User: The target is cDNA FLJ38764 fis, clone KIDNE2014298, a mammalian protein highly similar to ankyrin repeat domain-containing protein 10.

Target sequence: MSAAGAGAGVEAGFSSEELLSLRFPLHRACRDGDLATLCSLLQQTPHAHLASEDSFYGWTPVHWAAHFGKLECLVQLVRAGATLNVSTTRYAQTPAHIAAFGGHPQCLVWLIQAGMASA

Starting nanobody binder, numbered sequentially: QVQLVESGGGLVQAGDSLRLSCAASGRTFSTKAVAWFRQAPGKEREFVAAIIISSGSTYYADSVRGRFTISKDNAKNTVNLRMNSLKSEDTAIYYCAASDGVDPRYIEEAIMYSYWGQGTQVTVSS

Structure prediction before any mutation:
């Protein structure tokens, strides 16, 4: 019952965790709530890369932070210019949908409120 | 902030039973899923079993279905893996892992788990 069918590609010689760390460090920092690493990476990250989809699920860093309930990471991503209402390419999932799916009402409320303020 | 410590590993003979425990503490309301993975020498880490904390729903790899049982003990704040009818192929380091998110579609994916114990060795001799 692997999620390999979610469009993830595994490079030869790398486990999924190694690939996440090597190719998607921003996403991993958001999964883990590693705010120090996130902030360090954001200093080096071009604005266009804030919406990069991973090769596993097509999630952006905002989706990872939302799914795992990492509110402080969400705040820092938005402060760095990440778009809140980006839908994933594969399943058209918004960050709010992912926060609800992950069971994180504080992130869901924050995302709704931040989206209303920008509207 | 979730701290995981495994216990209960050891050397047993084929056909024996063993019970692993994972003590999970810290932010209990943020932990949504707990799983066991295992890694044999020279092999990739593979999914064994998972439990969704809120619903109690359980998931098993095909190789262990019917032999292993994952359960939670709310009084002790532990997640346990009872392993019956052990085979030499079950020899591995067993890791407890926890996630702050839950998605049944990806419950078997190691990258969905942020918190990992140090592992406990299970060795099944013939």
């Amino acid at each position: 019952m692997s999620a390999a069918g979610a469009g993830a590609g595994v490079e030869a010689g790398f486990s999924s965790e190694e690939l996440l760390s090597l190719r998607f460090p921003l996403h991993r920092a958001c999964r883990d709530g590693d705010l120090a690493t996130l902030c360090s990476l954001l200093q080096q990250t071009p604005h266009a890369h804030l919406a990069s989809e991973d090769s596993f699920y097509g999630w952006t860093p905002v989706h990872w932070a939302a799914h795992f309930g990492k509110l402080e990471c969400l705040v820092q991503l938005v402060r760095a210019g990440a778009t809140l209402n980006v839908s994933t390419t594969r399943y058209a999932q918004t960050p709010a949908h992912i926060a609800a799916f992950g069971g994180h009402p504080q992130c869901l409320v924050w995302l709704i409120q931040a989206g209303m303020a920008s509207a | 902030q979730v701290q995981l410590v495994e216990s209960g590993g050891g050397l047993v003979q084929a056909g024996d039973s063993l019970r692993l425990s994972c003590a999970a503490s810290g932010r209990t309301f943020s932990t949504k899923a707990v799983a066991w993975f295992r890694q044999a020498p020279g092999k990739e880490r593979e999914f064994v079993a998972a439990i969704i904390i809120s619903s109690g729903s359980t998931y098993y790899a095909d190789s262990v279905r019917g032999r292993f049982t994952i359960s939670k003990d709310n009084a002790k704040n532990t997640v346990n893996l009872r392993m019956n009818s052990l085979k030499s192929e079950d020899t591995a380091i067993y890791y407890c892992a926890a996630s702050d998110g839950v998605d049944p579609r990806y419950i078997e994916e190691a990258i969905m788990y942020s918190y990992w114990g140090q592992g406990t060795q299970v060795t099944v001799s013939s």

Reply: All structures and binding outcomes here are computed predictions, not measurements.

User: The first round puts alanine in place of Ser114, a residue in the binder's CDR3 loop that hydrogen-bonds to target Arg31 and Asp32. Does this make the binder stickier?

Reply: No, it is predicted to be about equally sticky, so the starting design remains the baseline. Alanine gives up the hydrogen bonds but packs against both residues, which suggests that a small side chain is enough.

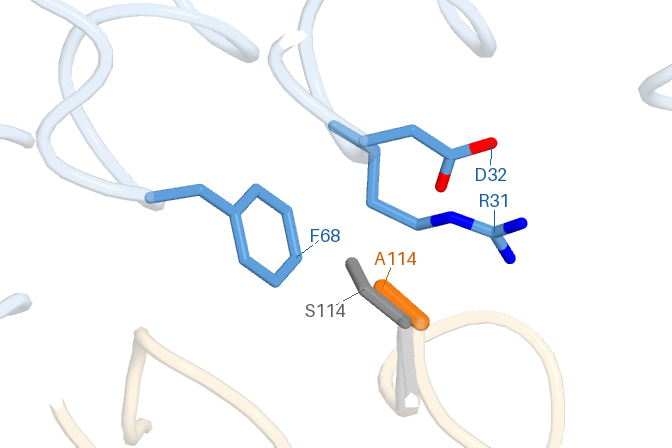
Alanine replacing binder Ser114 near target Arg31, Asp32 and Phe68, with the old side chain gray, the new one orange and target residues blue. Here and below, any dashes link polar atoms that lie close in one sampled model; a bond that most other predictions lack is treated as absent in the text.

User: Would arginine in place of that same hydrogen-bonding Ser114 mature affinity?

Reply: No, it erodes predicted affinity. Arginine forms a salt bridge with target Asp32 but loses the bonds to Arg31. A long, positive side chain may sit poorly beside the target's own arginine.

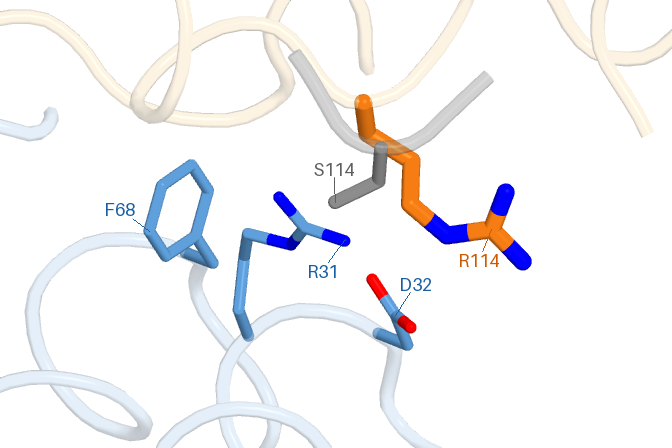
Arginine replacing binder Ser114, with target Arg31, Asp32 and Phe68.

User: Binder Asp100 forms a salt bridge with target Lys70, packs against Phe68 and bonds to His104 through its backbone. Does serine in its place help or hurt?

Reply: It helps in the prediction and joins the baseline. The salt bridge goes, the His104 bond stays, and serine hydrogen-bonds to the backbone of target Phe68. A neutral hydroxyl probably suits that backbone better than a carboxylate does.

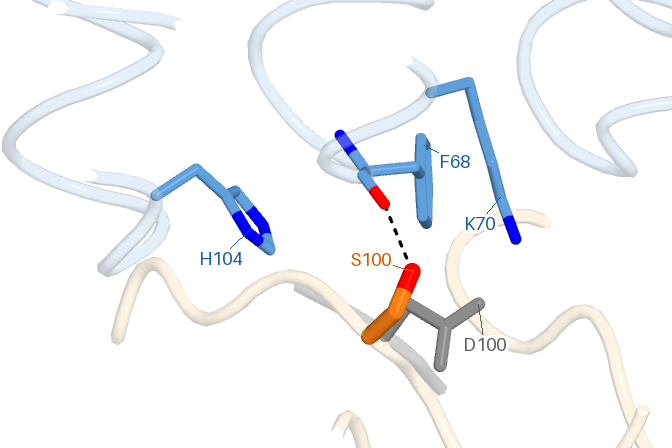
Serine replacing binder Asp100, with target Phe68, Lys70 and His104.

User: Binder Tyr106 rests against target Tyr57 and Trp59. Does valine in its place favour binding or disfavour it?

Reply: It disfavours predicted binding. Valine reaches the same residues, but presumably covers less of their aromatic surface than a ring does.

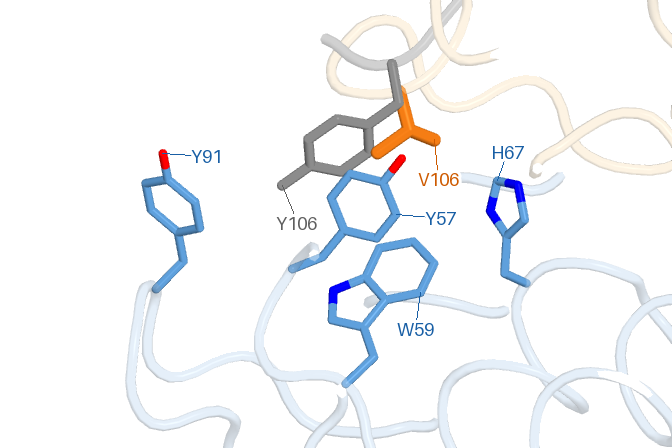
Valine replacing binder Tyr106, with target Tyr57, Trp59, His67 and Tyr91.

User: Binder Ser100 bonds to target His104 and the Phe68 backbone. Rate threonine in its place as positive, negative or null for affinity.

Reply: Null, most likely, according to the prediction, so serine stays. Threonine preserves these bonds, and its extra methyl seems to add nothing.

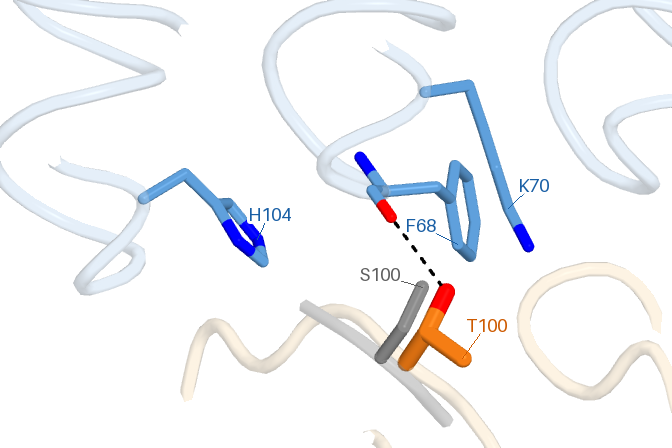
Threonine replacing binder Ser100, with target Phe68, Lys70 and His104.

User: Binder Glu109 only grazes target Tyr57. Is a version with leucine in its place a better binder than the baseline?

Reply: No, it is predicted to be far poorer, with no reliable bound arrangement. So faint a contact does not explain the drop, though the position may need a polar or acidic group.

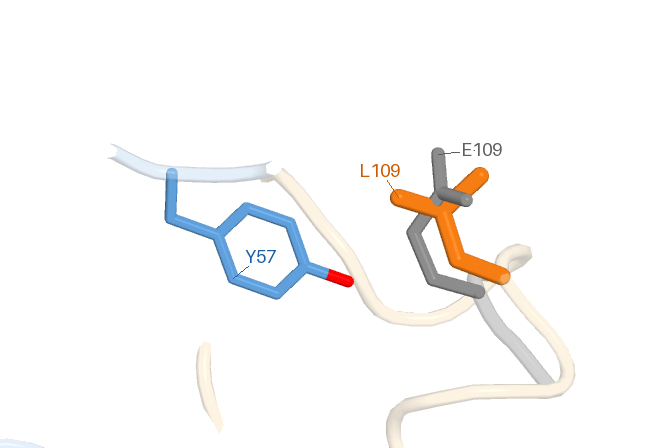
Leucine replacing binder Glu109, with target Tyr57.

User: Next come histidine in place of Arg105 and methionine in place of Glu109. The old residues brush the target, Arg105 at Tyr91 and Gln93, and Glu109 at Tyr57. Is this binder stickier?

Reply: No, it is predicted to be far less sticky, and its placement on the target is uncertain. Methionine echoes the hydrophobic leucine at 109, but either mutation could be responsible.

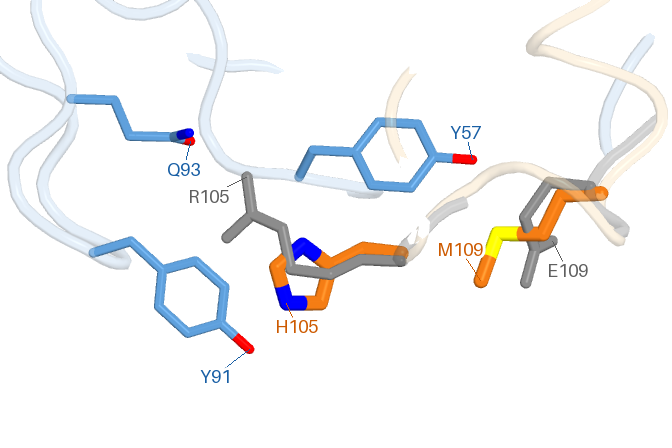
Histidine and methionine replacing binder Arg105 and Glu109, overlaid on the baseline's pose with target Tyr57, Tyr91 and Gln93.

User: Binder Ala110 has no consistent target contact, and Tyr113 just skims target Arg31. Would proline in place of Ala110 with leucine in place of Tyr113 mature affinity?

Reply: No, the pair erodes predicted affinity. Neither gains a contact. Binder Val102 now bonds to target Gly102 backbone to backbone, while binder Ser114 loses its bonds to target Arg31 and Asp32. The loop may be shifting, though neither mutation can be singled out.

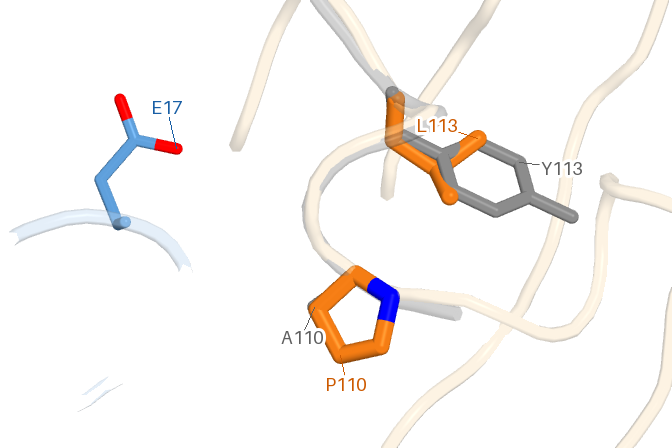
Proline and leucine replacing binder Ala110 and Tyr113, with target Glu17.

User: Does aspartate in place of binder Glu109, which lies at the edge of target Tyr57, help or hurt?

Reply: It helps predicted binding and is carried forward alongside Ser100. Aspartate hydrogen-bonds to target Tyr57 and packs against Ala6. The shorter side chain probably positions the acid better, which fits the poor showing of the hydrophobic replacements.

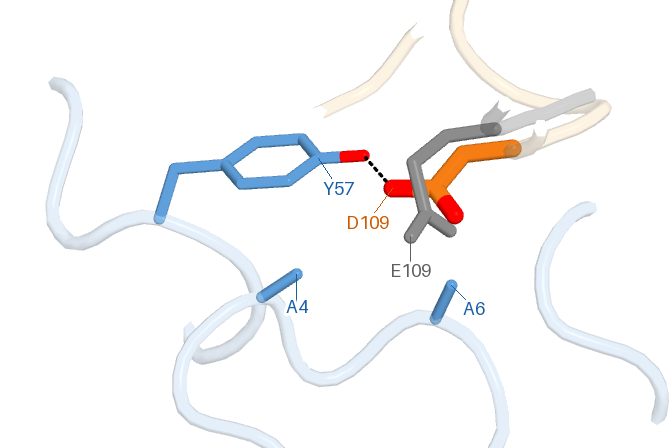
Aspartate replacing binder Glu109, with target Ala4, Ala6 and Tyr57.

User: Binder Gly101 lightly touches target His67, Phe68 and His104, while Met112 nestles against Tyr57, Trp64 and Phe68. Does glutamine in place of Gly101 with tyrosine in place of Met112 favour binding?

Reply: It disfavours binding in the model. Glutamine hydrogen-bonds to target His104 and the backbones of His67 and Gly102. Tyrosine bonds to His67 but leaves Tyr57 and Trp64. Binder Ser100 also loses its hydrogen bonds, so the added bulk may displace useful contacts, with each mutation's share unknown.

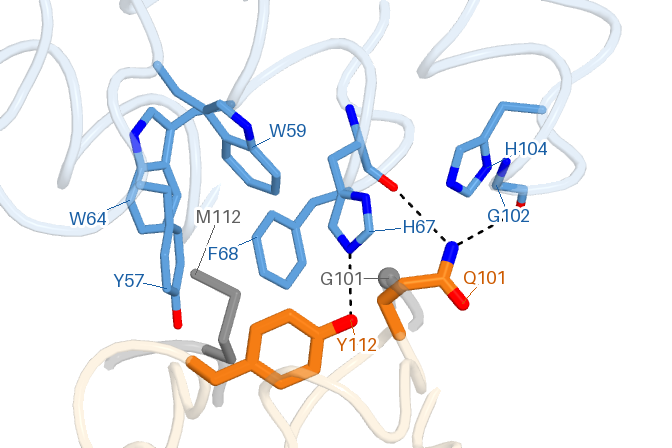
Glutamine and tyrosine replacing binder Gly101 and Met112, with target Tyr57, Trp59, Trp64, His67, Phe68, Gly102 and His104.

User: Binder Val102 hardly meets target His67, and Tyr106 lies against Tyr57 and Trp59. How does threonine in place of Val102 with glutamine in place of Tyr106 rate for affinity?

Reply: Negative, most likely, going by the prediction. Both keep the same partners. Losing the ring at 106 would fit the valine result, but threonine may contribute too.

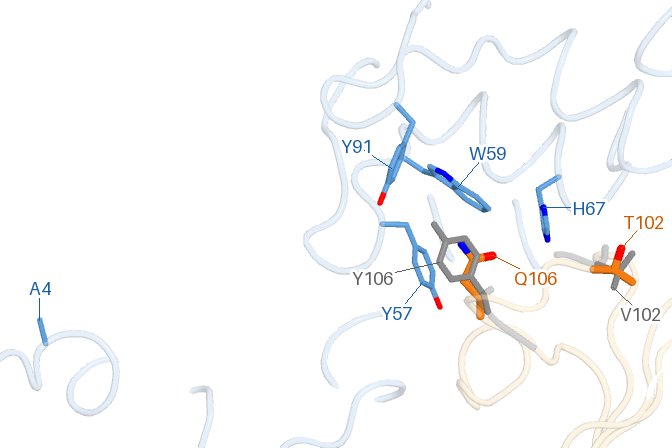
Threonine and glutamine replacing binder Val102 and Tyr106, with target Ala4, Tyr57, Trp59, His67 and Tyr91.

User: Binder Ser100 bonds to target Phe68 and His104, and Arg105 brushes Tyr91 and Gln93. With threonine in place of Ser100 and glycine in place of Arg105, does the binder beat the baseline?

Reply: No, it is predicted to be poorer. Threonine keeps the bonds, while glycine makes no lasting contact. Threonine alone is neutral on an earlier baseline, so suspicion falls on glycine, which may loosen the loop.

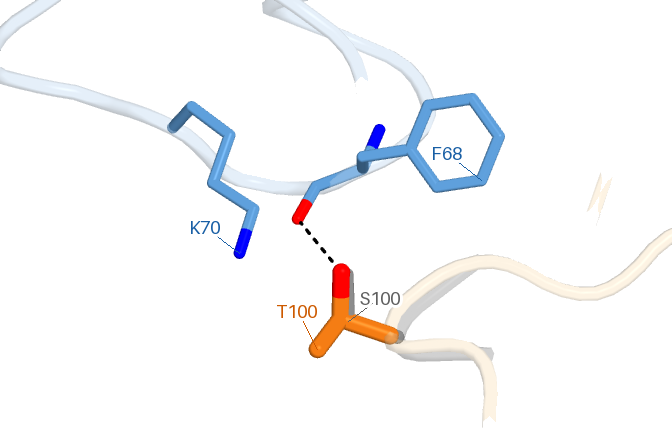
Threonine replacing binder Ser100, with target Phe68 and Lys70.

User: Does arginine in place of Gly101, which lightly touches target His67, Phe68 and His104, make the binder stickier?

Reply: No, it is predicted to be much less sticky. Arginine bonds to target His67 and packs against Phe68 and Gly102, but binder Ser100 loses its bonds, as in the round with glutamine here. Glycine's small size or backbone freedom probably lets its neighbour settle into position.

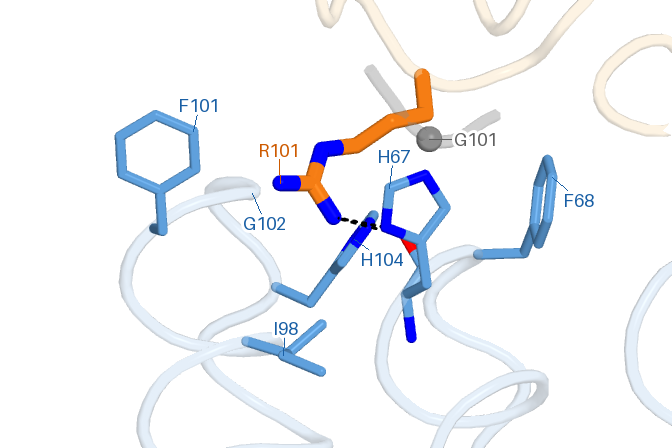
Arginine replacing binder Gly101, with target His67, Phe68, Ile98, Phe101, Gly102 and His104.

User: Lys32, in the binder's CDR1, bonds to the backbone of target Gly103. Binder Ile111 packs against target Ser16, Glu17, Leu20, Phe56 and Tyr57, and its backbone bonds to Arg31. Would serine in place of Lys32 with tryptophan in place of Ile111 mature affinity?

Reply: No, predicted affinity falls sharply, and no dependable pose emerges. Tryptophan may overfill isoleucine's pocket, and serine may be too short to reach Gly103. The two effects cannot be separated.

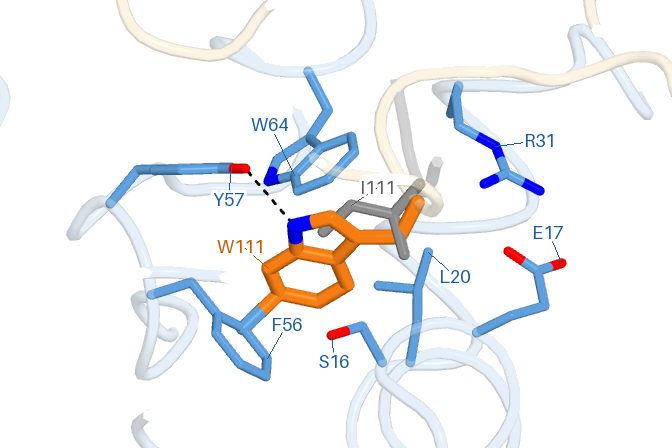
Tryptophan replacing binder Ile111, with target Ser16, Glu17, Leu20, Arg31, Phe56, Tyr57 and Trp64.

User: Binder Ala110 lacks a regular partner, and Ser114 bonds to target Asp32 and the Arg31 backbone. Does valine in place of Ala110 with alanine in place of Ser114 help or hurt?

Reply: The pair helps in the prediction, and both are kept. Valine packs against target Glu17, and alanine against Arg31 and Asp32. Alanine alone is neutral in the starting design, so valine's added reach is a plausible cause, though it is never tested alone.

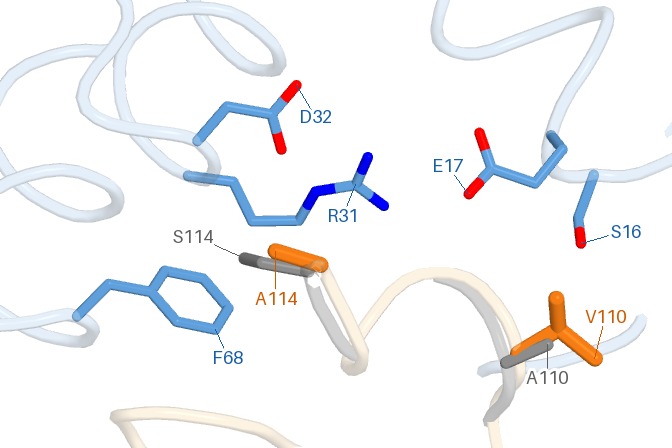
Valine and alanine replacing binder Ala110 and Ser114, with target Ser16, Glu17, Arg31, Asp32 and Phe68.

User: Which design is best overall?

Reply: The one carrying Ser100, Asp109, Val110 and Ala114. It is predicted to bind far better than the starting design, with a confidently modelled interface.

Final sequence: QVQLVESGGGLVQAGDSLRLSCAASGRTFSTKAVAWFRQAPGKEREFVAAIIISSGSTYYADSVRGRFTISKDNAKNTVNLRMNSLKSEDTAIYYCAASSGVDPRYIEDVIMYAYWGQGTQVTVSS

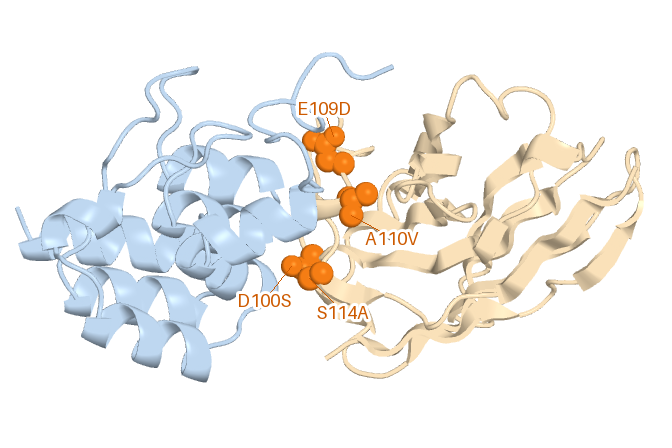
The whole final complex, with the target pale blue, the binder pale orange and side chains that differ from the start as orange spheres.

User: What does this target want from a binder?

Reply: The predictions favour a CDR3 that covers its aromatic patch. Binder Tyr106 lies against target Tyr57 and Trp59, Ile111 fits beside Leu20 and Phe56, and Met112 meets Tyr57, Trp64 and Phe68. An aromatic ring looks best at 106. Aliphatic side chains seem to suit 111 and 112, although their replacements appear only in paired mutations.

Around that core, the predictions favour compact binder residues: a hydroxyl at 100 for the target's Phe68 backbone, glycine at 101, aspartate at 109 for target Tyr57, and valine at 110 with alanine at 114. Binder Tyr115 adds a hydrogen bond to target Lys70, and framework Glu44 touches target Ser15, but neither is varied.

They argue against bulk at 101, hydrophobic residues at 109, arginine at 114 and, less certainly, removing Arg105. A new salt bridge or hydrogen bond can accompany weaker predicted binding, and positions that scarcely touch the target can matter greatly.